The starting design was an antibody Fv that sat against the strands and adjoining loops of a clan AA aspartic protease from Planctomycetota. All structures and binding effects described here, however plausible, were computed rather than measured.

Target sequence: MNGNVDDSNRALLEVGVRAKFRDDSASVIAWVDTAFDGHFVFSSKLIRDLELETLVETEAVLADGTKVTLETFVAYLDWFGELIPVQVVANEGKFPLLGTALLEKCKLTVDYVSKTVVVDSVG

Starting design: VH: EVQLVESGAEVKKPGSSVKVSCKASGYIFKHGIIHWVRQAPGQGLEWMGGIMPFNGKTYYAQKFQGRVTITADESTSTAYMELSSLRSEDTAVYYCARLFLINDQPKMVWGQGTTVTVSS VL: QSALTQPASVSGSLGQSVTISCTGTSSDFGDDKYISWYQQHPGKAPNLMIYETTRASGVSNRFSGSKSGNTASLTISGLQAEDEADYYCSSDRGGRPYVFGGGTKLTVL

Co-folded model of the target and the binder:
Amino acid sequence: MNGNVDDSNRALLEVGVRAKFRDDSASVIAWVDTAFDGHFVFSSKLIRDLELETLVETEAVLADGTKVTLETFVAYLDWFGELIPVQVVANEGKFPLLGTALLEKCKLTVDYVSKTVVVDSVG
Amino acid sequence: EVQLVESGAEVKKPGSSVKVSCKASGYIFKHGIIHWVRQAPGQGLEWMGGIMPFNGKTYYAQKFQGRVTITADESTSTAYMELSSLRSEDTAVYYCARLFLINDQPKMVWGQGTTVTVSS
Amino acid sequence: QSALTQPASVSGSLGQSVTISCTGTSSDFGDDKYISWYQQHPGKAPNLMIYETTRASGVSNRFSGSKSGNTASLTISGLQAEDEADYYCSSDRGGRPYVFGGGTKLTVL
Repeated sequence: MNGNVDDSNRALLEVGVRAKFRDDSASVIAWVDTAFDGHFVFSSKLIRDLELETLVETEAVLADGTKVTLETFVAYLDWFGELIPVQVVANEGKFPLLGTALLEKCKLTVDYVSKTVVVDSVG
Repeated sequence: EVQLVESGAEVKKPGSSVKVSCKASGYIFKHGIIHWVRQAPGQGLEWMGGIMPFNGKTYYAQKFQGRVTITADESTSTAYMELSSLRSEDTAVYYCARLFLINDQPKMVWGQGTTVTVSS
Repeated sequence: QSALTQPASVSGSLGQSVTISCTGTSSDFGDDKYISWYQQHPGKAPNLMIYETTRASGVSNRFSGSKSGNTASLTISGLQAEDEADYYCSSDRGGRPYVFGGGTKLTVL
């Protein structure tokens, strides 16, 4: 899977996301965030545009230690030829984030000289 | 090769509990949803519940609500189904299963089944 | 909680076609639901045959699925002896099943 580093030094991947198991996929540009241990964070607008189904509210701890309840949604991701269920956390106004839960058994290579991103599934 | 391997057969007394394990291999455990289905002798398939291992979200058939607990252990790639307050009608083969969609082709992988016998 | 309704048994001769019906509620057949079909031989785990109208990997094109209103149908053409089995329909929420039909015993004459 190939992506690029943008002019703001964000490591970006284009992924296919769908609301229902047998829908067509929509393209989403996501910022790889190795500090995020979930699947995705999307804005509320993107979630509405994709028509994602509500999954469950989940509790999160912010950087300052504050506990909040976040809405979560179900989506389906085309990931190395397999359609997998993923959890999407809503966060108002956020650029789409892709977390480390999707990078398990993957090799992420980010080259800031050539401005390339490569994700290899290694097993 | 994707595999689901279940724990061995069990014989239980009425009123006790049983915990069946389902060890997954050949795929990333967090990416799947594990389902539990049982079949009593000479009877049809009956869905019991399932779990999304990534976030621990569970969902149960209404018939089993309050008696079944489904859990997952990511460190061992193992799902568990515990059925409490056992009765003779809980005698069945218990299956775990996962649906795959690979290049738009569906495939279901099943455990080999665990026979649970509830007898007085 | 209701199960999907299937005939208890159907039969057909070698080389013929049979159709097995599966009827449920409007909720079981809603826009967010997917109907699937399973074959089970005695003493074995079920085998997925059809997911909606898509055949599972390795399943013969003699098997086809259709859906109209609150009824799904599994059609088996060119019946062979090995098609003698129990058949179950199921409704699910995209990889999340929640109900099975009562099952249909297919006898090949």

Binder residues carry H: or L: for the heavy or light chain and are numbered sequentially along each; unprefixed residues belong to the target. CDR-H3 paired its backbone with Gly81 and Leu83, beside a salt bridge from H:Arg98 to Glu82. Both chains gathered around Phe21, while the other heavy-chain loops reached His39, Ile84, Pro85 and Gln87.

The first variant was H:p.His31Tyr/H:p.Ile33Val/L:p.Gly94Met. The histidine had rested on Ile84 and the isoleucine on Pro85, while the glycine grazed Phe21 and Tyr76. The combination merited a look because it greatly impaired predicted binding. No reliable pose emerged to show why.

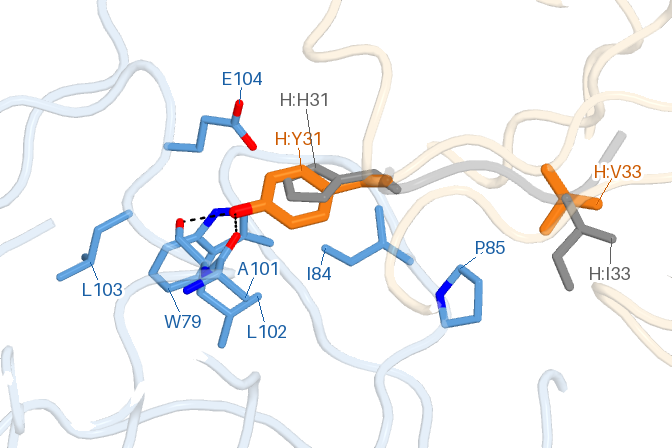
H:p.His31Tyr/H:p.Ile33Val near Ile84 and Pro85, with old side chains gray, new ones orange and target residues blue. These views use one predicted model apiece and draw its polar contacts as dashes; the description keeps to bonds found in a majority of the models.

In H:p.Asn55Ser/L:p.Thr54His/L:p.Arg93Lys, the old residues had respectively hydrogen-bonded to Gln87, hydrogen-bonded to Arg22 and brushed Tyr76. With these mutations engineered in, the target was predicted to find an essentially unchanged partner, and the start remained the working design. Serine lost the Gln87 bond, but histidine both bonded to and lay against Arg22, and H:Lys57 met Leu55, perhaps compensating.

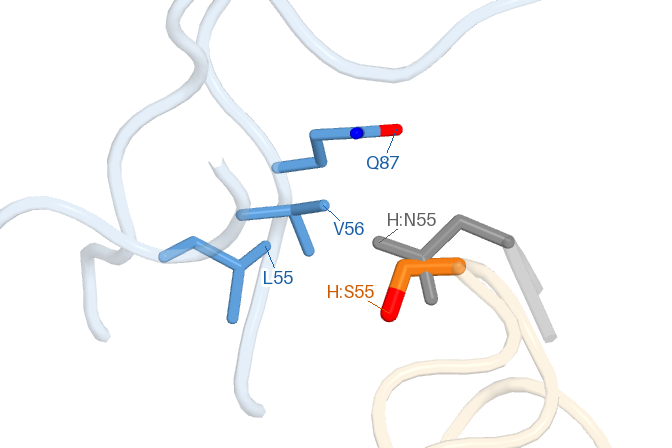
H:p.Asn55Ser beside Leu55 and Gln87.

H:p.Phe54Tyr/L:p.Tyr51Phe/L:p.Arg93Gly altered a ring lying on His39 and Gln87, another on Phe21 and Arg22, and the arginine near Tyr76. As for modelled binding, it suffered severely. Without a dependable pose, the effects of adding one hydroxyl, removing another and deleting a charge remained unclear.

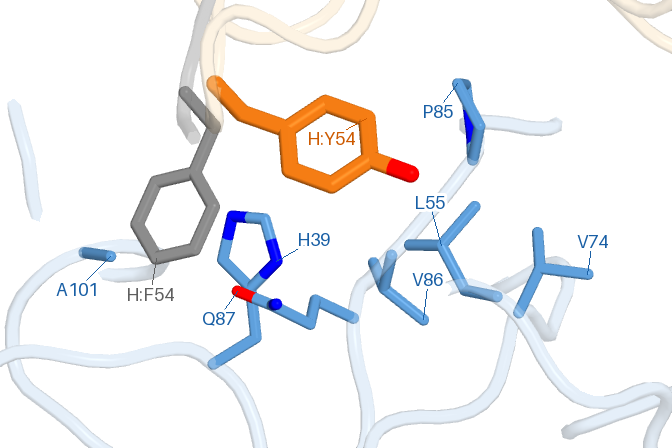
H:p.Phe54Tyr among His39, Pro85 and Gln87.

H:p.Phe100Asp/H:p.Leu101Ile/L:p.Tyr34His replaced a phenylalanine skimming Glu82, a leucine against Phe21 and Leu83, and a tyrosine against Phe21 and Arg22. It was notable for sharply weakening predicted binding. The complex could not be placed with confidence; repulsion between aspartate and Glu82 was one possible contributor.

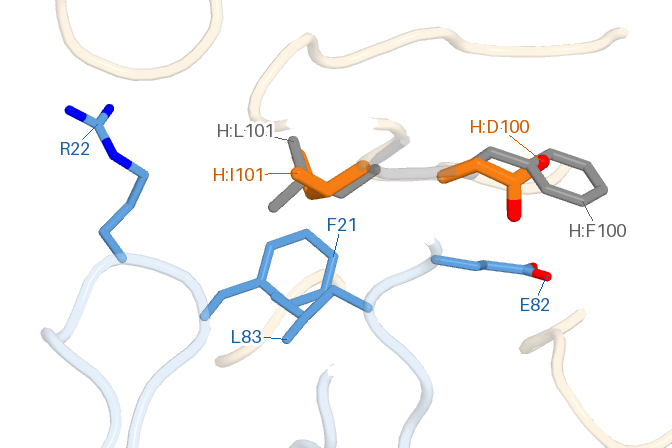
H:p.Phe100Asp/H:p.Leu101Ile beside Phe21, Glu82 and Leu83.

H:p.Ile33Leu/L:p.Tyr51His/L:p.Arg96Lys changed the isoleucine on Pro85, a tyrosine on Phe21 and Arg22, and the arginine paired with Glu53. So engineered, the antibody was expected to be a far looser partner. No trustworthy pose resulted, although each mutation preserved broad hydrophobic, aromatic or basic character.

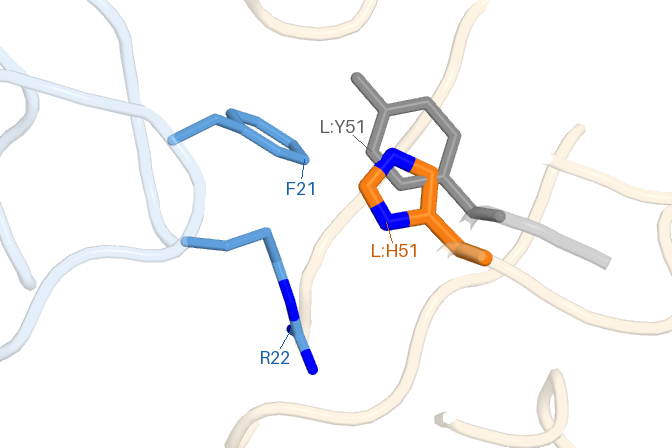
L:p.Tyr51His beside Phe21 and Arg22.

H:p.Phe54Ser/L:p.Gly94Phe/L:p.Arg96Gln involved the ring on His39 and Gln87, the glycine near Phe21 and Tyr76, and the salt bridge to Glu53. In this case predicted binding suffered heavily. The pose was uncertain, but losing a ring and a charge together plausibly contributed.

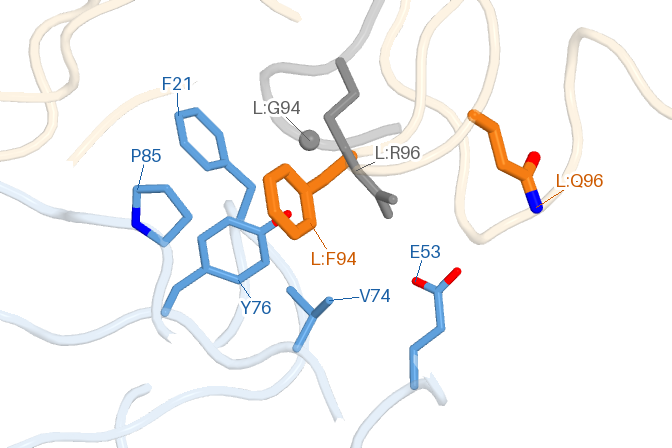
L:p.Gly94Phe/L:p.Arg96Gln laid onto the earlier design's pose, near Phe21, Glu53 and Tyr76.

H:p.Ile28Val/L:p.Arg93Asn shortened an isoleucine against Glu104 and Lys105 and the arginine brushing Tyr76. The pair deserved attention because it improved predicted binding, and it gave the new working design. Valine kept the same partners, and asparagine only grazed Glu53 and Tyr76, so these contacts did not explain the gain.

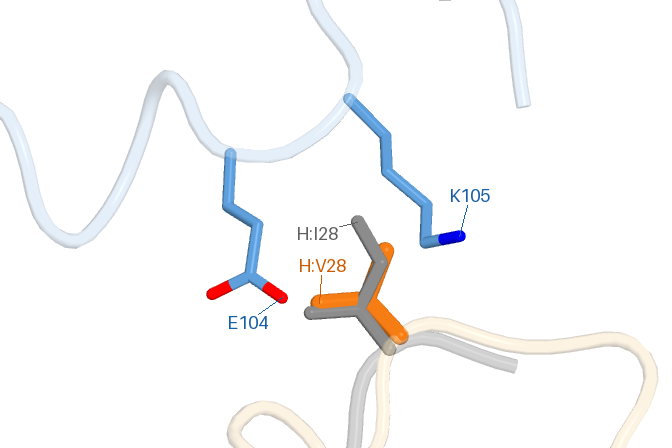
H:p.Ile28Val beside Glu104 and Lys105.

Next came H:p.Leu99Phe/H:p.Phe100Tyr/L:p.Gly94Asn. In the working design, the leucine lay on Phe21, the phenylalanine lay on Glu82, and the glycine backbone bonded to Tyr76. Given these mutations, the target was predicted to find a tighter partner, and all were carried forward.

H:Phe99 stayed on Phe21, while H:Tyr100 only skimmed Glu82. L:Asn94 nestled against Lys20, Phe21 and Tyr76 and hydrogen-bonded to the Phe21 backbone. Arg22 exchanged its bond with L:Thr54 for one with the L:Lys33 backbone and a salt bridge with L:Glu52; H:Ile102 met Gly81, and the Glu53 bridge was lost. Closer engagement of the Phe21 loop, whose backbone suits a small amide, probably helped, though no mutation was tested alone.

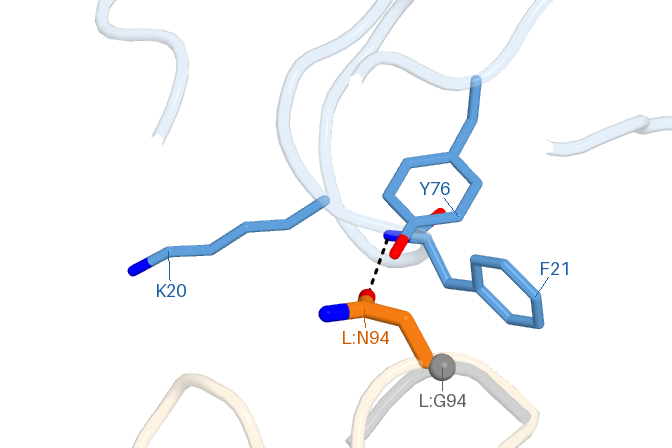
L:p.Gly94Asn among Lys20, Phe21 and Tyr76.

H:p.His31Tyr/H:p.Met52His/H:p.Tyr100Lys replaced residues touching Ile84, Leu55 and, faintly, Glu82. Here computed binding suffered greatly. No credible pose remained; crowding near Ile84 or loss of methionine's flexible hydrophobic surface could only be conjectured.

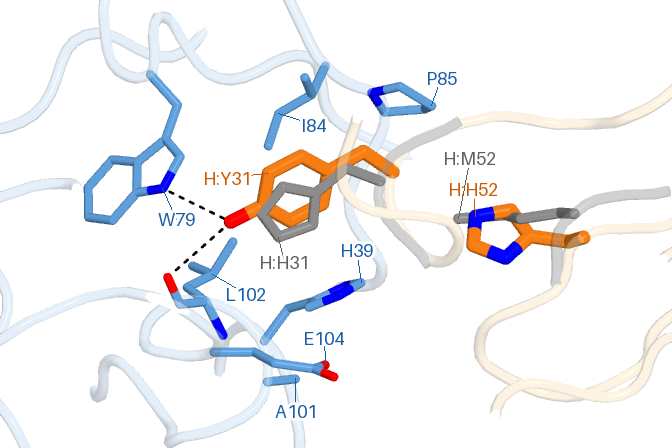
H:p.His31Tyr/H:p.Met52His near His39, Ile84 and Pro85.

H:p.His31Pro/H:p.Ile102Val/L:p.Gly95His changed the histidine on Ile84, the isoleucine on Gly81 and Glu82, and a glycine just reaching Phe21. Its interest lay in a large fall in predicted binding. The pose was unresolved, though adding proline and removing glycine might each have disturbed a loop's shape.

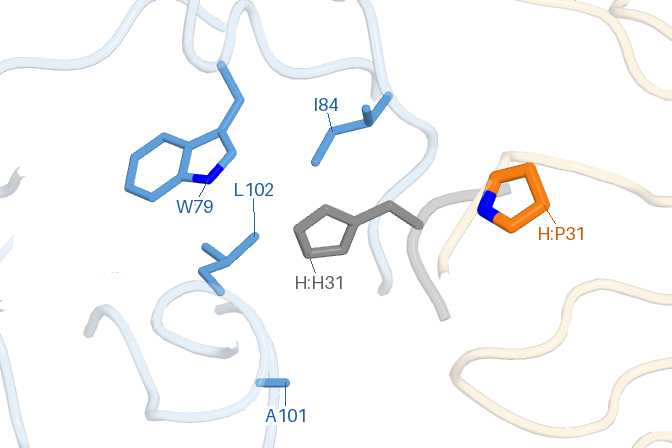
H:p.His31Pro laid onto the earlier design's pose, near Trp79 and Ile84.

In H:p.Lys57Thr/H:p.Asn103Ser/L:p.Gly95Leu, the lysine had leaned on Val56, the asparagine had paired backbones with Gly81, and the glycine had grazed Phe21. With these built in, the target was expected to find a much looser partner. Serine kept the backbone bond, leucine reached Val74, and salt bridges formed to Arg18 and Glu53. However, threonine scarcely met Val56, H:Asn55 lost its Gln87 bond and H:Ile102 left Gly81, suggesting an unfavorable shift in seating.

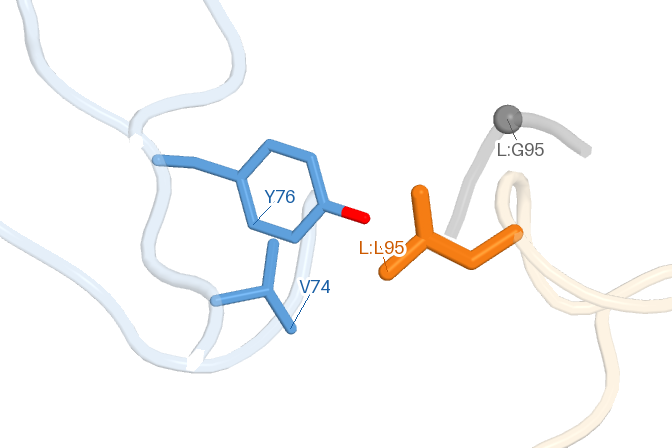
L:p.Gly95Leu near Val74 and Tyr76, with the old binder laid onto the new pose.

H:p.His31Tyr/H:p.Ile33Val/L:p.Asn94Leu altered the residues on Ile84 and Pro85 and the amide bonded to Phe21. On this combination, the prediction was that binding suffered badly. No pose was reliable, as in the earlier variants replacing H:His31, which cast suspicion on that change without isolating it.

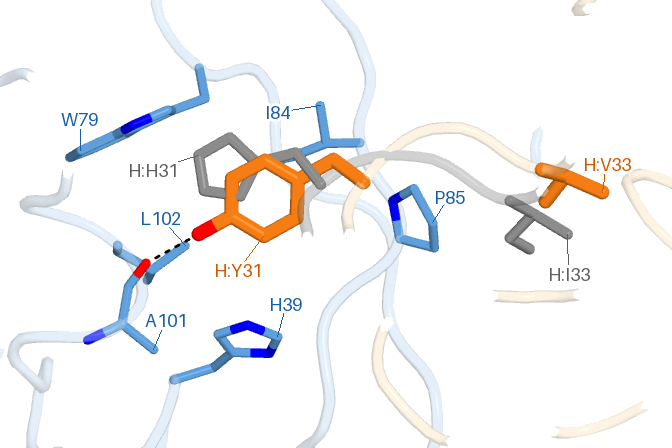
H:p.His31Tyr/H:p.Ile33Val near Trp79, Ile84 and Pro85.

H:p.Phe54Tyr/H:p.Tyr100Ser/L:p.Asp31Gln changed the ring on His39 and Gln87, the tyrosine skimming Glu82, and an aspartate brushing Lys20 and Arg22. It was worth examining because it impaired modelled binding. H:Tyr54 added contacts with Gly38 and Ala101 and a hydrogen bond to the His39 backbone, while H:Ile102 left Gly81. The new bond may not have repaid the cost of stripping water from the hydroxyl, or the smaller serine may have supported CDR-H3 less well.

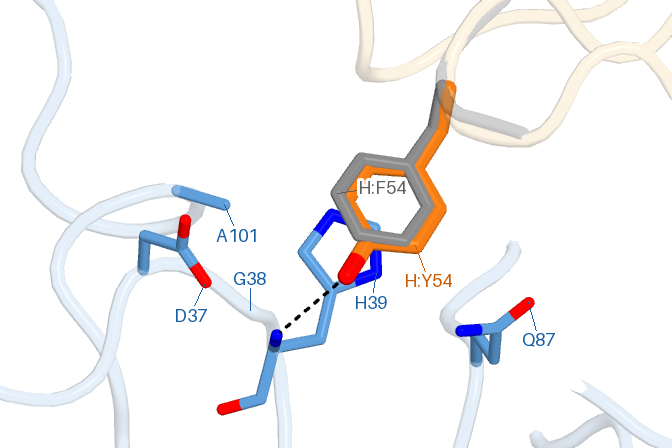
H:p.Phe54Tyr among Gly38, His39, Gln87 and Ala101.

H:p.Tyr100Arg/H:p.Leu101Ile/L:p.Asn94Leu replaced the tyrosine near Glu82, the leucine on Phe21 and Leu83, and the asparagine on Lys20, Phe21 and Tyr76. Thus modified, the antibody was predicted to make a looser partner. Arginine formed a salt bridge with Glu82 and isoleucine preserved its predecessor's contacts, but L:Leu94 lacked the bond to Phe21, and L:Lys33 and L:Tyr34 lost theirs to Arg22. These losses apparently outweighed the new charge pair.

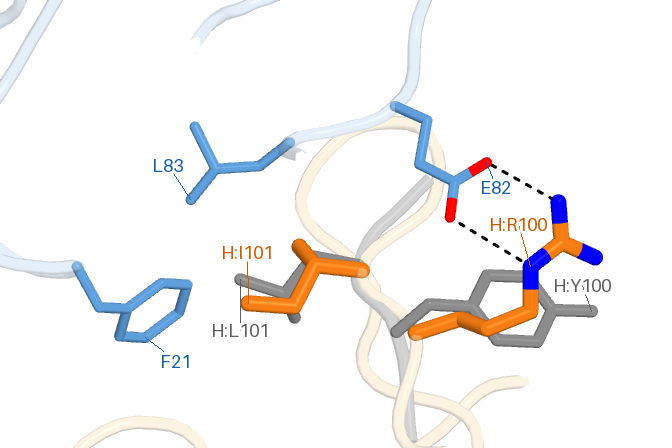
H:p.Tyr100Arg/H:p.Leu101Ile beside Phe21, Glu82 and Leu83.

H:p.Val28Ile/H:p.Phe54Ala/L:p.Asp31Asn involved the valine on Glu104 and Lys105, the ring on His39 and Gln87, and the aspartate near Lys20 and Arg22. As to predicted binding, it suffered greatly. Alanine hardly reached His39 and Pro85, and neighboring residues lost the Gln87 bond and Val56 contact. Removing the ring probably left CDR-H2 poorly seated.

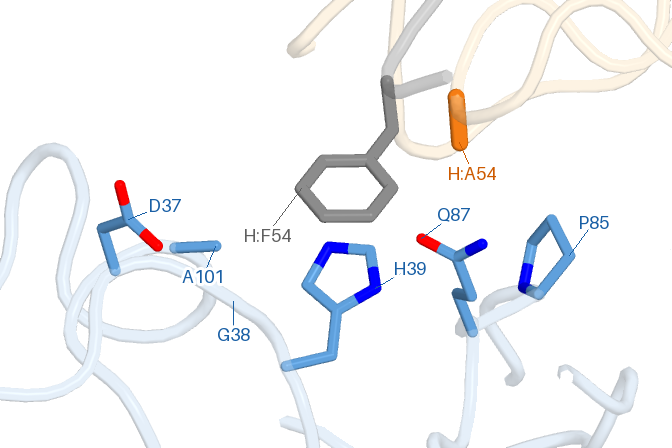
H:p.Phe54Ala near His39, Pro85 and Gln87.

H:p.Phe54Met/L:p.Tyr51Leu put nonaromatic side chains in place of the ring on His39 and Gln87 and a ring on Phe21. The pair was instructive because it strongly impaired computed binding. Methionine lay against His39, Pro85 and Val86, but leucine merely brushed Arg22. L:Tyr34 lost its bonds to the Phe21 and Arg22 backbone, and H:Glu74 approached the like-charged Glu104. Hydrophobicity alone seemed insufficient at one or both sites.

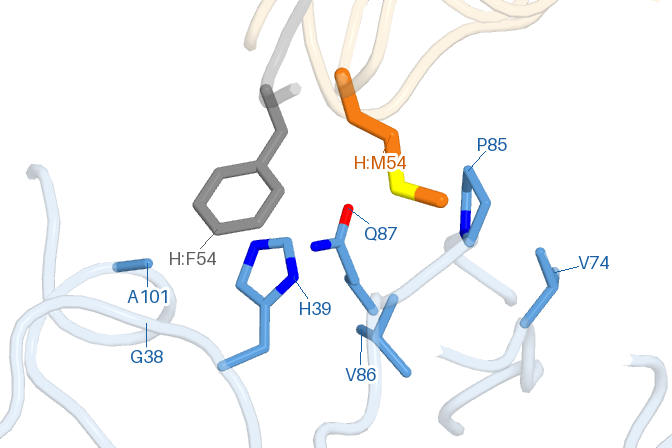
H:p.Phe54Met among His39, Pro85 and Val86.

In H:p.Val28Ile/H:p.Ile33Val/H:p.Asn55Val, the valine had touched Glu104 and Lys105, the isoleucine had rested on Pro85, and the asparagine had bonded to Gln87. With these mutations installed, the target was predicted to find a tighter partner, which became the working design. H:Val55 settled against Leu55, Pro85, Val86 and Gln87, whereas H:Ile28 kept only Lys105 and H:Val33 just reached Pro85. H:Phe54 traded Gln87 for Leu102, H:Asp104 paired with Arg18, and L:Asn94 bonded to the Ala19 backbone. Covering a largely nonpolar patch with valine was a plausible source of the gain, though inseparable from the other mutations.

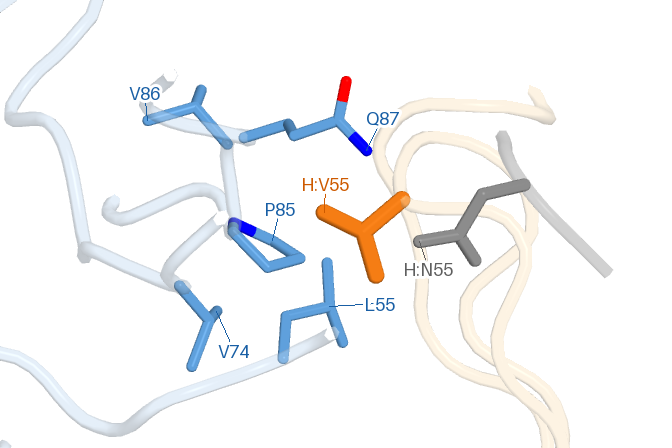
H:p.Asn55Val among Leu55, Pro85, Val86 and Gln87, with the old binder laid onto the new pose.

This design was the best overall and was predicted to bind far better than the start. With H:Ile28 restored, it carried H:p.Ile33Val/H:p.Asn55Val/H:p.Leu99Phe/H:p.Phe100Tyr/L:p.Arg93Asn/L:p.Gly94Asn.

Final design: VH: EVQLVESGAEVKKPGSSVKVSCKASGYIFKHGVIHWVRQAPGQGLEWMGGIMPFVGKTYYAQKFQGRVTITADESTSTAYMELSSLRSEDTAVYYCARFYLINDQPKMVWGQGTTVTVSS VL: QSALTQPASVSGSLGQSVTISCTGTSSDFGDDKYISWYQQHPGKAPNLMIYETTRASGVSNRFSGSKSGNTASLTISGLQAEDEADYYCSSDNNGRPYVFGGGTKLTVL

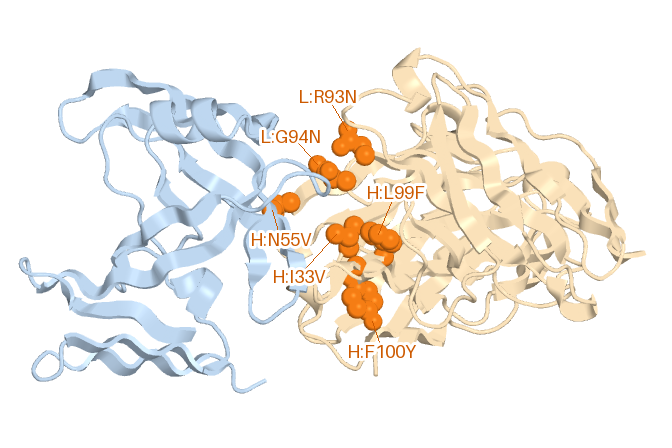
The whole final complex, with the target pale blue, the binder pale orange and side chains differing from the start as orange spheres.

The predictions favored a binder that surrounded Phe21 with aromatic and aliphatic side chains, here H:Phe99, H:Leu101, L:Tyr34 and L:Tyr51, while L:Asn94 and L:Tyr34 hydrogen-bonded to that loop's backbone. The patch around His39, Leu55, Pro85 and Val86 was best served by phenylalanine at H:54 and a compact hydrophobe at H:55, with H:His31 nearby on Ile84. CDR-H3 retained its backbone pairing with Gly81 and Leu83. Basic H:Lys30, H:Arg98 and L:Arg96 met Glu104, Glu82 and Glu53, and acidic H:Asp104 and L:Glu52 met Arg18 and Arg22.

The predictions disfavored variants that replaced H:His31, H:Phe54, H:Leu101 or L:Tyr51, put large hydrophobes at L:94, or enlarged L:Gly95, although each such mutation came with others. An added salt bridge or hydrogen bond did not ensure better predicted binding when existing packing or backbone bonds were given up.